Designing a minibinder against an XRE-family transcriptional regulator

We begin with a helical minibinder of 76 residues, which lays its first two helices against a transcriptional regulator with an XRE-family helix-turn-helix domain, from Xanthomonadales.

The starting design: SSARLRARIGERLVRIALRDLPKGASRRERLKILIKMFSKAVPIFEEDPDNEDSRALAAEFKGYVKELEEELAALN

The target: MDPSVASPRVNQYERGKHTPDSSTLGKLGQVLNVPIAYFYAEDEDLALVIVAFHRSSAAARRRLIATLPKI

A model of the two together, with the target as the first chain:
Amino acid sequence: MDPSVASPRVNQYERGKHTPDSSTLGKLGQVLNVPIAYFYAEDEDLALVIVAFHRSSAAARRRLIATLPKI
Amino acid sequence: SSARLRARIGERLVRIALRDLPKGASRRERLKILIKMFSKAVPIFEEDPDNEDSRALAAEFKGYVKELEEELAALN
């Protein structure tokens, strides 16, 4: 029997223990001057946008937002 | 998967380290910034020793530092 499917409680602990927690990635992001979203973005272009936005001035951020399609 | 996330974290460290270099940086300068980057990351992951992914990343990054230091030394 696959232990990863054995019970919800075991799966919860294993899932929590198998990924770096957000506080650890937060510390790494502070060192690198990137938000933790940078590490989670699977799309490389999205990751670049995330870092560029994070490092941009408030004025530059507002200008970029003004160009985006309405949601 | 956690393996995919771990690989992505390593790739993102390399990418951001090299992006912060001035244009025309030498191979020696590129090696130094990568060594610095991975060396800074190691203790952060070691602070969470109960986490398997954190332990794996710390070990992997230590290996990278060793390899990069050997390569830097070979540039004499």

The binder's Ile9, Leu13 and Ile16 on helix 1, with Met37, Ile44 and Phe45 on helix 2, cover a hydrophobic surface that includes target Leu28, Val31, Leu32, Tyr38 and Phe39. Arginines on helix 1 reach toward target Glu42 and Glu44, while the start of helix 3 meets the target loop from His18 to Pro20. Every structure here is generated by a model, and every effect on binding is computed from those structures rather than measured.

Step 1. We start with two mutations in helix 1, Ser2Leu and Leu13Trp. Ser2 rests against target His18, and Leu13 sits among target Leu28, Leu32 and Phe39. The pair is predicted to diminish binding, so we keep the starting design. Leu2 now meets target Thr19, Trp13 trades target Phe39 for Val31, and neighbouring hydrophobic contacts disappear. The bulky indole may crowd the interface, though we cannot separate the two mutations.

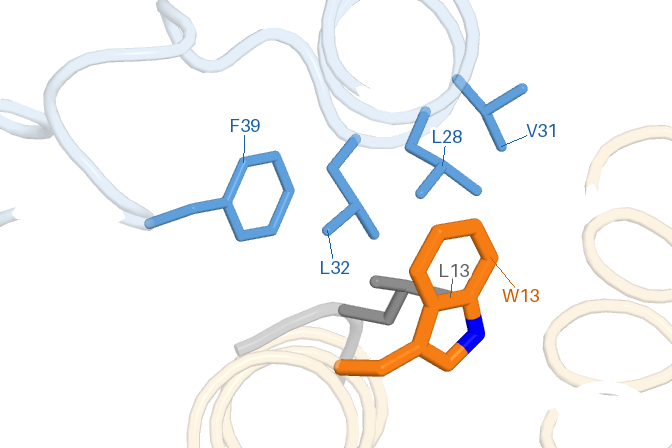
Leu13Trp beside target Leu28, Val31, Leu32 and Phe39, with the old side chain in gray, the new one in orange and target residues in blue. Only one of the repeated predictions is pictured each time, with dashes for its possible hydrogen bonds; the text follows the consensus of the predictions, so the two can differ.

Step 2. Asp50Thr changes a binder loop residue that has no lasting contact with the target. Predicted binding is essentially unchanged, and the mutation is dropped. Threonine finds no partner either, which probably explains why it matters so little.

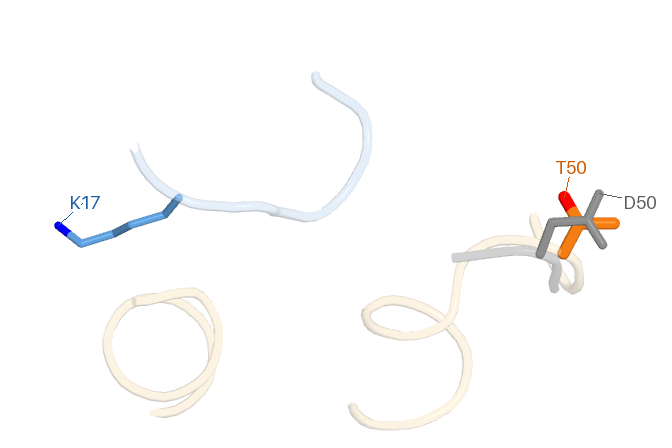
Asp50Thr, shown with target Lys17.

Step 3. Met37Val and Glu47Val come together on helix 2, where Met37 touches target Leu32 and Glu47 forms a salt bridge with target Lys27. The result is a comparable predicted binder, and neither is kept. Val37 only grazes the leucine, and Val47 loses touch with the target. Elsewhere one salt bridge forms and another breaks. The original side chains appear dispensable here.

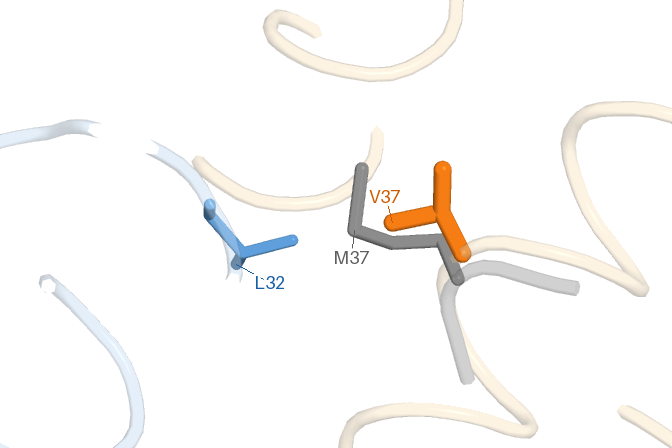
Met37Val next to target Leu32.

Step 4. Arg8Leu replaces a helix 1 arginine that hydrogen-bonds to the backbone of target Phe39 and leans on target Glu42. This is a poorer predicted binder, and we set it aside. Leucine lies against target Tyr40 and Glu42, but its side chain cannot donate a hydrogen bond. Binder Arg12 also loses its salt bridge to target Glu44 and a bond to the target Tyr38 backbone, so lost polar contacts are the likely cost.

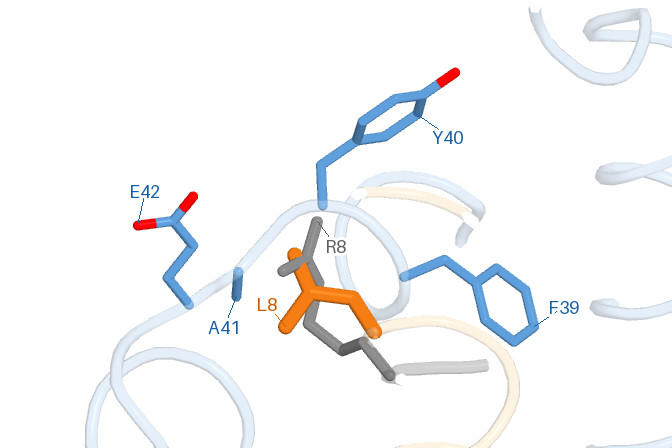
Arg8Leu with target Phe39, Tyr40, Ala41 and Glu42.

Step 5. Further along helix 1 comes Ile16Met. The isoleucine nestles among target Leu32, Val34, Tyr38, Val51 and Arg55. Predicted binding hardly moves, and isoleucine stays. Methionine keeps target Leu32, Val34 and Tyr38 while giving up the others, which seems to be enough in this pose.

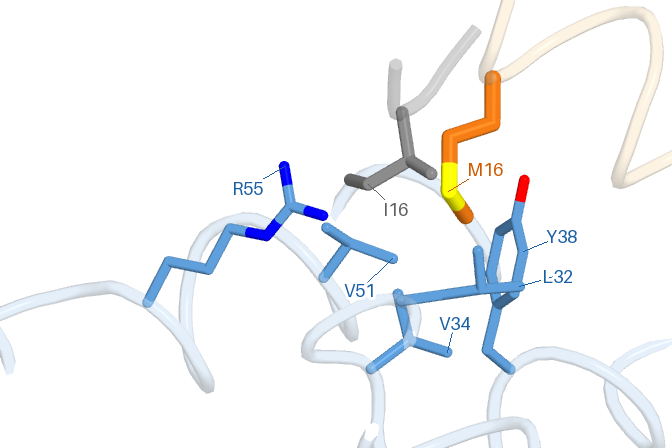
Ile16Met among target Leu32, Val34, Tyr38, Val51 and Arg55.

Step 6. Now consider Glu11Phe with Arg12Tyr. Glu11 lies near the like charge of target Glu44. Arg12 forms a salt bridge with that glutamate, hydrogen-bonds to the target backbone at Tyr38 and Ala41, and rests on target Tyr38, Phe39 and Ala47. Together the mutations are predicted to diminish binding greatly, and both are discarded. No reliable pose emerges, so we have no new contacts to inspect. Losing the arginine's polar network is a plausible cause, but the pair does not isolate it.

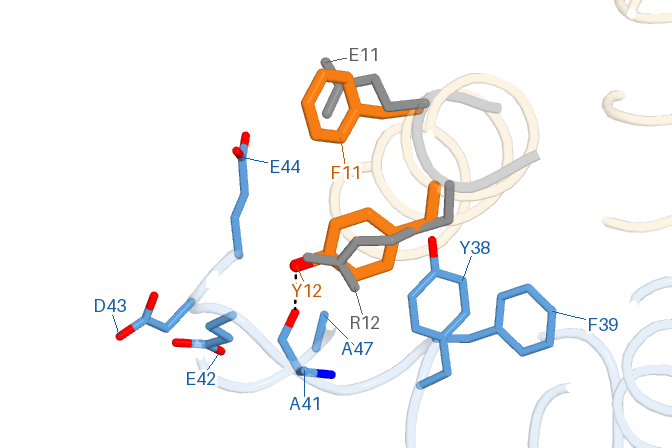
Arg12Tyr and Glu11Phe with target residues including Tyr38, Phe39, Ala41 and Glu44.

Step 7. Asp53Ser takes us to helix 3, where the aspartate lies against target His18, Thr19 and Pro20 and hydrogen-bonds to the Thr19 backbone. The mutation is predicted to boost binding, giving us a new best design so far. Serine bonds to the backbone of both target His18 and Thr19. A small, neutral hydroxyl probably fits this loop more comfortably than a carboxylate, which is costly to strip of water.

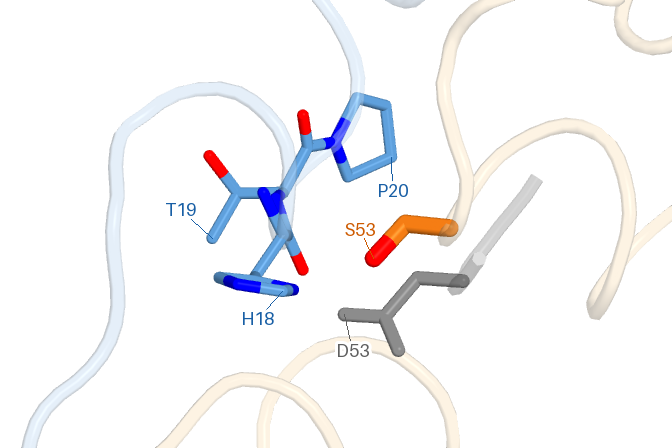
Asp53Ser beside target His18, Thr19 and Pro20.

Step 8. With Ser53 in place, Glu11Lys reverses the negative charge that sits near target Glu44. We get a better predicted binder, and Lys11 is carried forward. The lysine lies against that glutamate and forms a salt bridge with it, so the gain likely comes from turning repulsion into attraction.

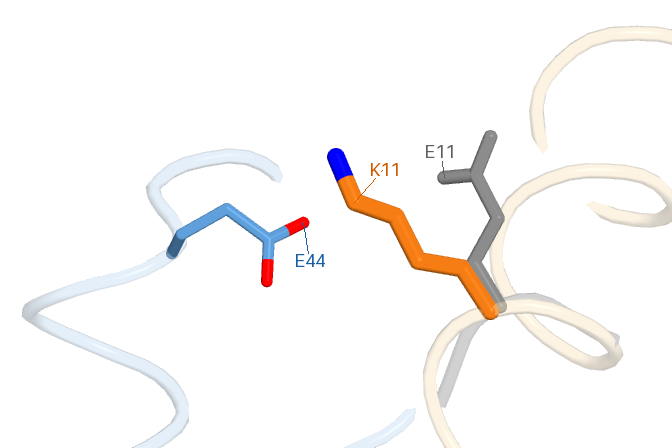
Glu11Lys with target Glu44.

Step 9. Asp20Asn removes a charge near the end of helix 1. The aspartate originally paired with target Arg55, but has no consistent partner in the best design so far. Predicted binding diminishes, and Asp20 stays. Asparagine hydrogen-bonds to that arginine, while binder Met37, Ile44 and Phe45 each lose a hydrophobic contact. Losses along helix 2 may outweigh the contacts gained along helix 1.

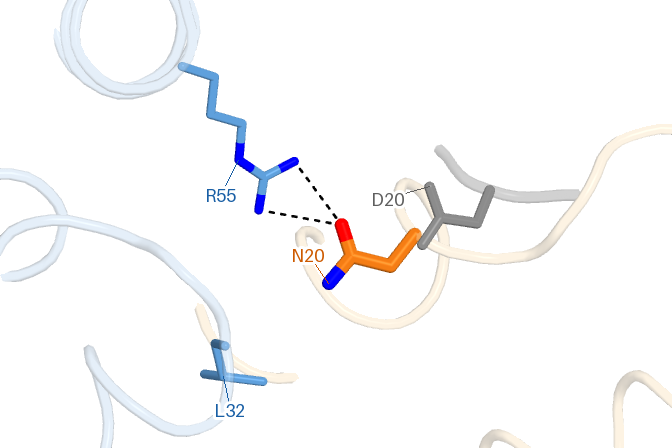
Asp20Asn with target Leu32 and Arg55.

Step 10. Arg12His replaces the arginine that links to target Glu44 and to the target backbone at Tyr38 and Ala41. The prediction is about level, so we retain arginine. The binder shifts, and histidine still touches target Tyr38 and Phe39 and bonds to the Ala41 backbone, while binder Arg6 reaches target Tyr13 and Gly16. These contacts may make up for the missing salt bridge.

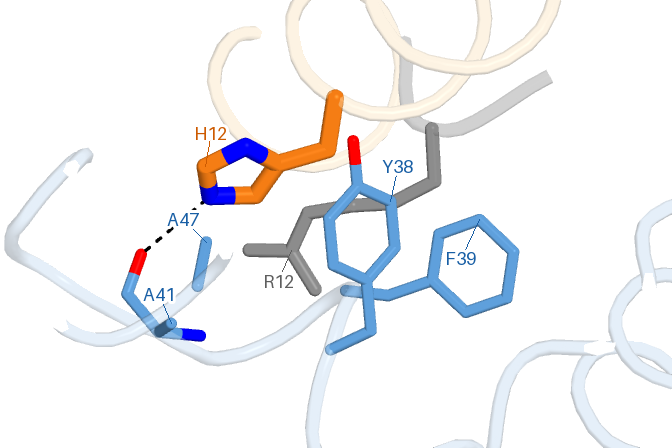
Arg12His near target Tyr38, Phe39, Ala41 and Ala47, with the old binder overlaid on the new pose.

Step 11. Arg8Lys keeps the positive charge on the side chain that touches target Glu42 and bonds to the target Phe39 backbone. It makes a poorer predicted binder and is not kept. Lysine bonds instead to the target backbone at Tyr40 and Ala41 and forms a salt bridge with Glu42. Those contacts look reasonable and do not readily explain the decline.

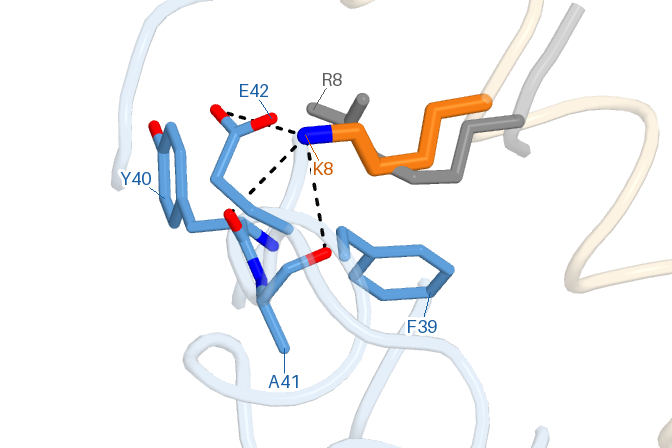
Arg8Lys beside target Phe39, Tyr40, Ala41 and Glu42.

Step 12. On helix 2, Phe45His changes the ring that covers target Pro20, Thr24, Leu25 and Leu28. This is predicted to diminish binding sharply, so phenylalanine remains. The pose moves, histidine touches only target Lys27, and binder Ile44 comes away from target Leu28 and Val31. A smaller, more polar ring is probably ill suited to this largely hydrophobic patch.

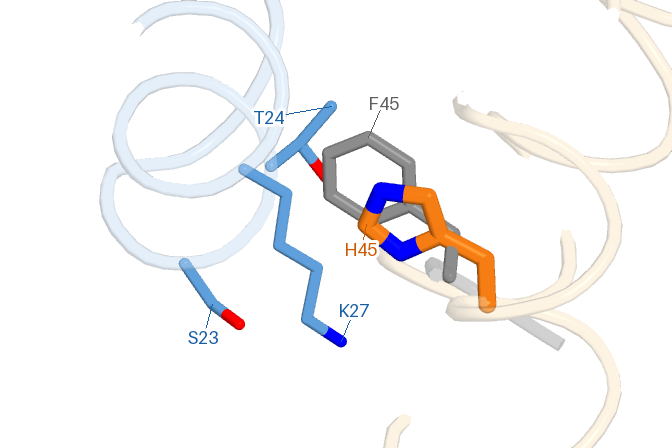
Phe45His near target Ser23, Thr24 and Lys27, with the old binder overlaid on the new pose.

Step 13. Arg19Tyr alters a helix 1 residue that just brushes target Leu48. There is little change in predicted binding, and we keep arginine. Tyrosine settles against target Leu48 and Val51, and binder Asp20 regains its salt bridge with target Arg55. Extra contact at this end of the helix apparently adds little.

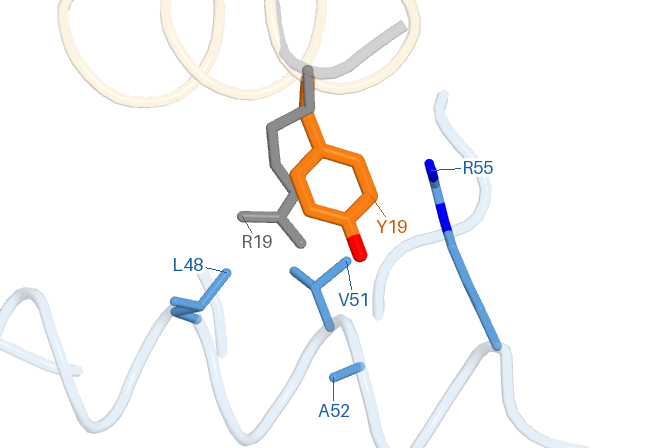
Arg19Tyr near target Leu48, Val51, Ala52 and Arg55, with the old binder overlaid on the new pose.

Step 14. Here Arg12His is paired with Ser53Asn. Arg12 engages the target around Tyr38, Ala41 and Glu44, and Ser53 bonds to the target backbone at His18 and Thr19. The combination is a far poorer predicted binder and is dropped. His12 keeps the backbone bonds but lacks the salt bridge, and Asn53 loses the bond to target Thr19. Since histidine alone made little difference, suspicion falls on the larger asparagine, by itself or in combination with it.

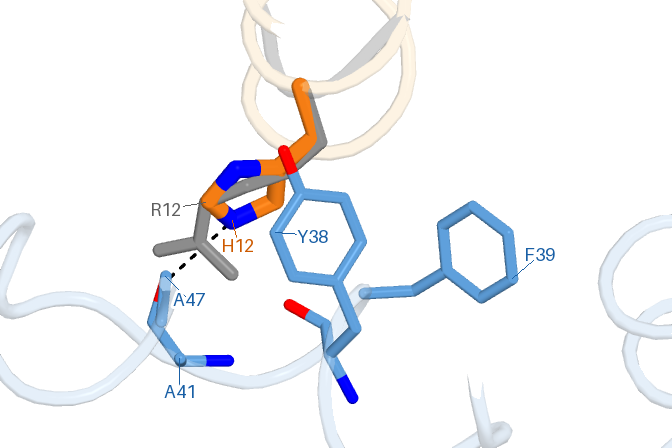
Arg12His with target Tyr38, Phe39, Ala41 and Ala47, the old binder superimposed on the new pose.

Step 15. Arg12Phe puts a nonpolar ring where arginine bonds to the target backbone and pairs with target Glu44. Predicted binding diminishes steeply, and arginine stays. The binder cannot be placed with confidence. Because histidine is tolerated and phenylalanine is not, we can infer that reaching the target backbone with a hydrogen bond may matter more than charge. Tyrosine's hydroxyl, in step 6, may have been poorly placed for that job.

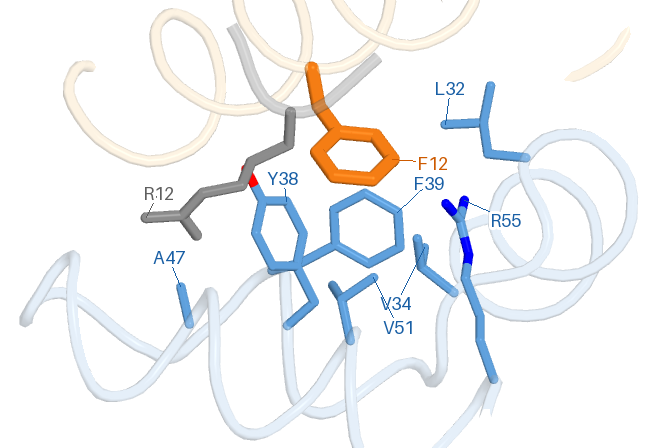
Arg12Phe with target residues including Tyr38, Phe39, Ala47 and Val51.

Step 16. Ser53Asp restores the original residue where serine bonds to the backbone of target His18 and Thr19. The reversal is predicted to diminish binding, so serine is retained. Aspartate still touches the loop but lacks the bond to target His18, which supports our reading of step 7.

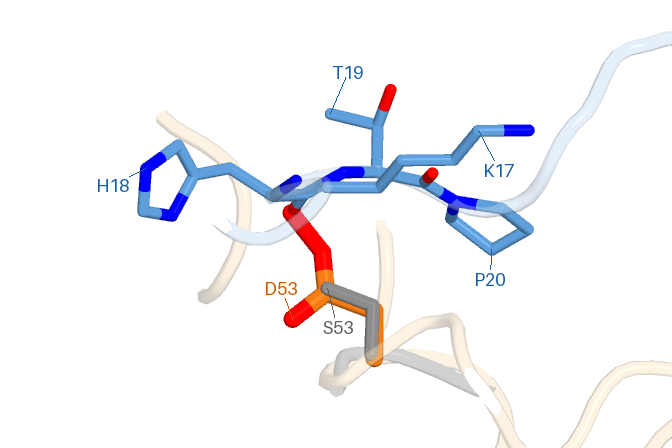
Ser53Asp beside target Lys17, His18, Thr19 and Pro20.

Step 17. Arg8Leu and Ile9Phe change neighbours on helix 1. Arg8 contacts target Glu42 and the Phe39 backbone, while Ile9 touches target Leu25 and Phe39. The pair is predicted to boost binding, and both join the best design so far. In a shifted pose, Leu8 lies along target Tyr40, Ala41 and Glu42, and Phe9 spans target Pro20, Leu25, Leu28 and Phe39. Binder Arg6 gains target Tyr13, Gly16 and Lys17, though contacts with target Leu32 are lost. Arg8Leu alone was unfavorable in the starting design, so the ring's fuller packing may drive the gain, but Ile9Phe is not tested alone.

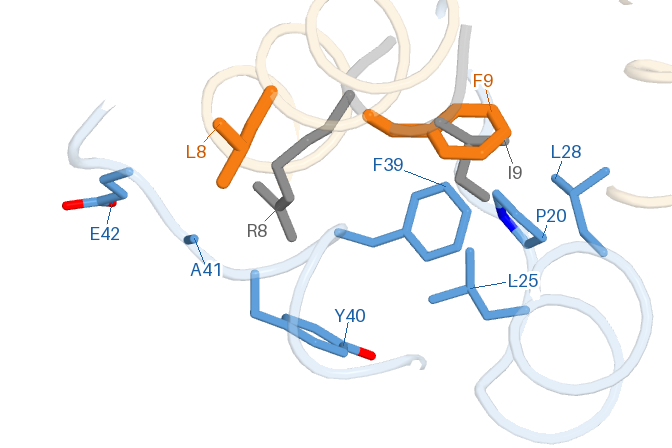
Arg8Leu and Ile9Phe near target Pro20, Leu25, Leu28 and Phe39 through Glu42, with the old binder overlaid on the new pose.

Step 18. Ile16Met is applied to this design, in which isoleucine touches target Val34, Tyr38 and Val51. The result is a much poorer predicted binder, and isoleucine is kept. Methionine meets target Leu32 and Val34 but leaves Tyr38 and Val51, and distant binder Arg6 loses its bonds to the target backbone at Tyr13 and His18. The same mutation was neutral in step 5, suggesting that the shifted pose depends more on isoleucine's branched shape.

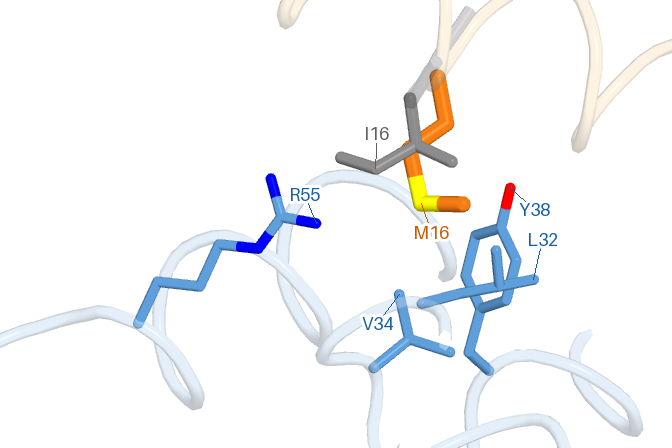
Ile16Met near target Leu32, Val34, Tyr38 and Arg55, with the old binder overlaid on the new pose.

The best design overall is the one from step 17, carrying Arg8Leu, Ile9Phe, Glu11Lys and Asp53Ser. It is a far better predicted binder than the starting design, and its interface is modelled with confidence.

Its sequence: SSARLRALFGKRLVRIALRDLPKGASRRERLKILIKMFSKAVPIFEEDPDNESSRALAAEFKGYVKELEEELAALN

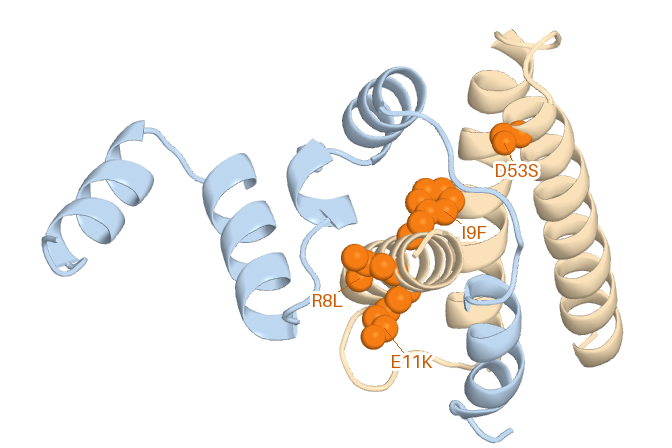
The whole final complex, with the target in pale blue, the binder in pale orange and side chains that differ from the start as orange spheres.

So what does this target want? The predictions favor a hydrophobic core, with binder Phe9, Leu13, Ile44 and Phe45 covering the surface around target Pro20, Leu28 and Phe39, and binder Ile16 against target Val34, Tyr38 and Val51. Leucine at binder position 8 is favored only alongside Phe9; with Ile9, arginine does better than leucine or lysine.

Around that core, they favor a positive charge at binder position 11, facing target Glu44, and a side chain at 12 that can bond to the target Ala41 backbone, whether arginine or histidine. Serine is preferred at 53, although that evidence predates the shift in pose and Ser53 has no steady contact in the final model. There, binder Arg6 holds the target backbone at Tyr13 and His18, and binder Glu67 and Glu71 pair with target Arg9, contacts that no mutation tests directly.

The predictions argue against phenylalanine at binder position 12, histidine at 45, asparagine at 20, aspartate at 53 and, in the final pose, methionine at 16. Tryptophan at 13, tyrosine at 12 and asparagine at 53 are also suspect, though each appears only with a second mutation. Whenever the pose moves, these preferences deserve another look.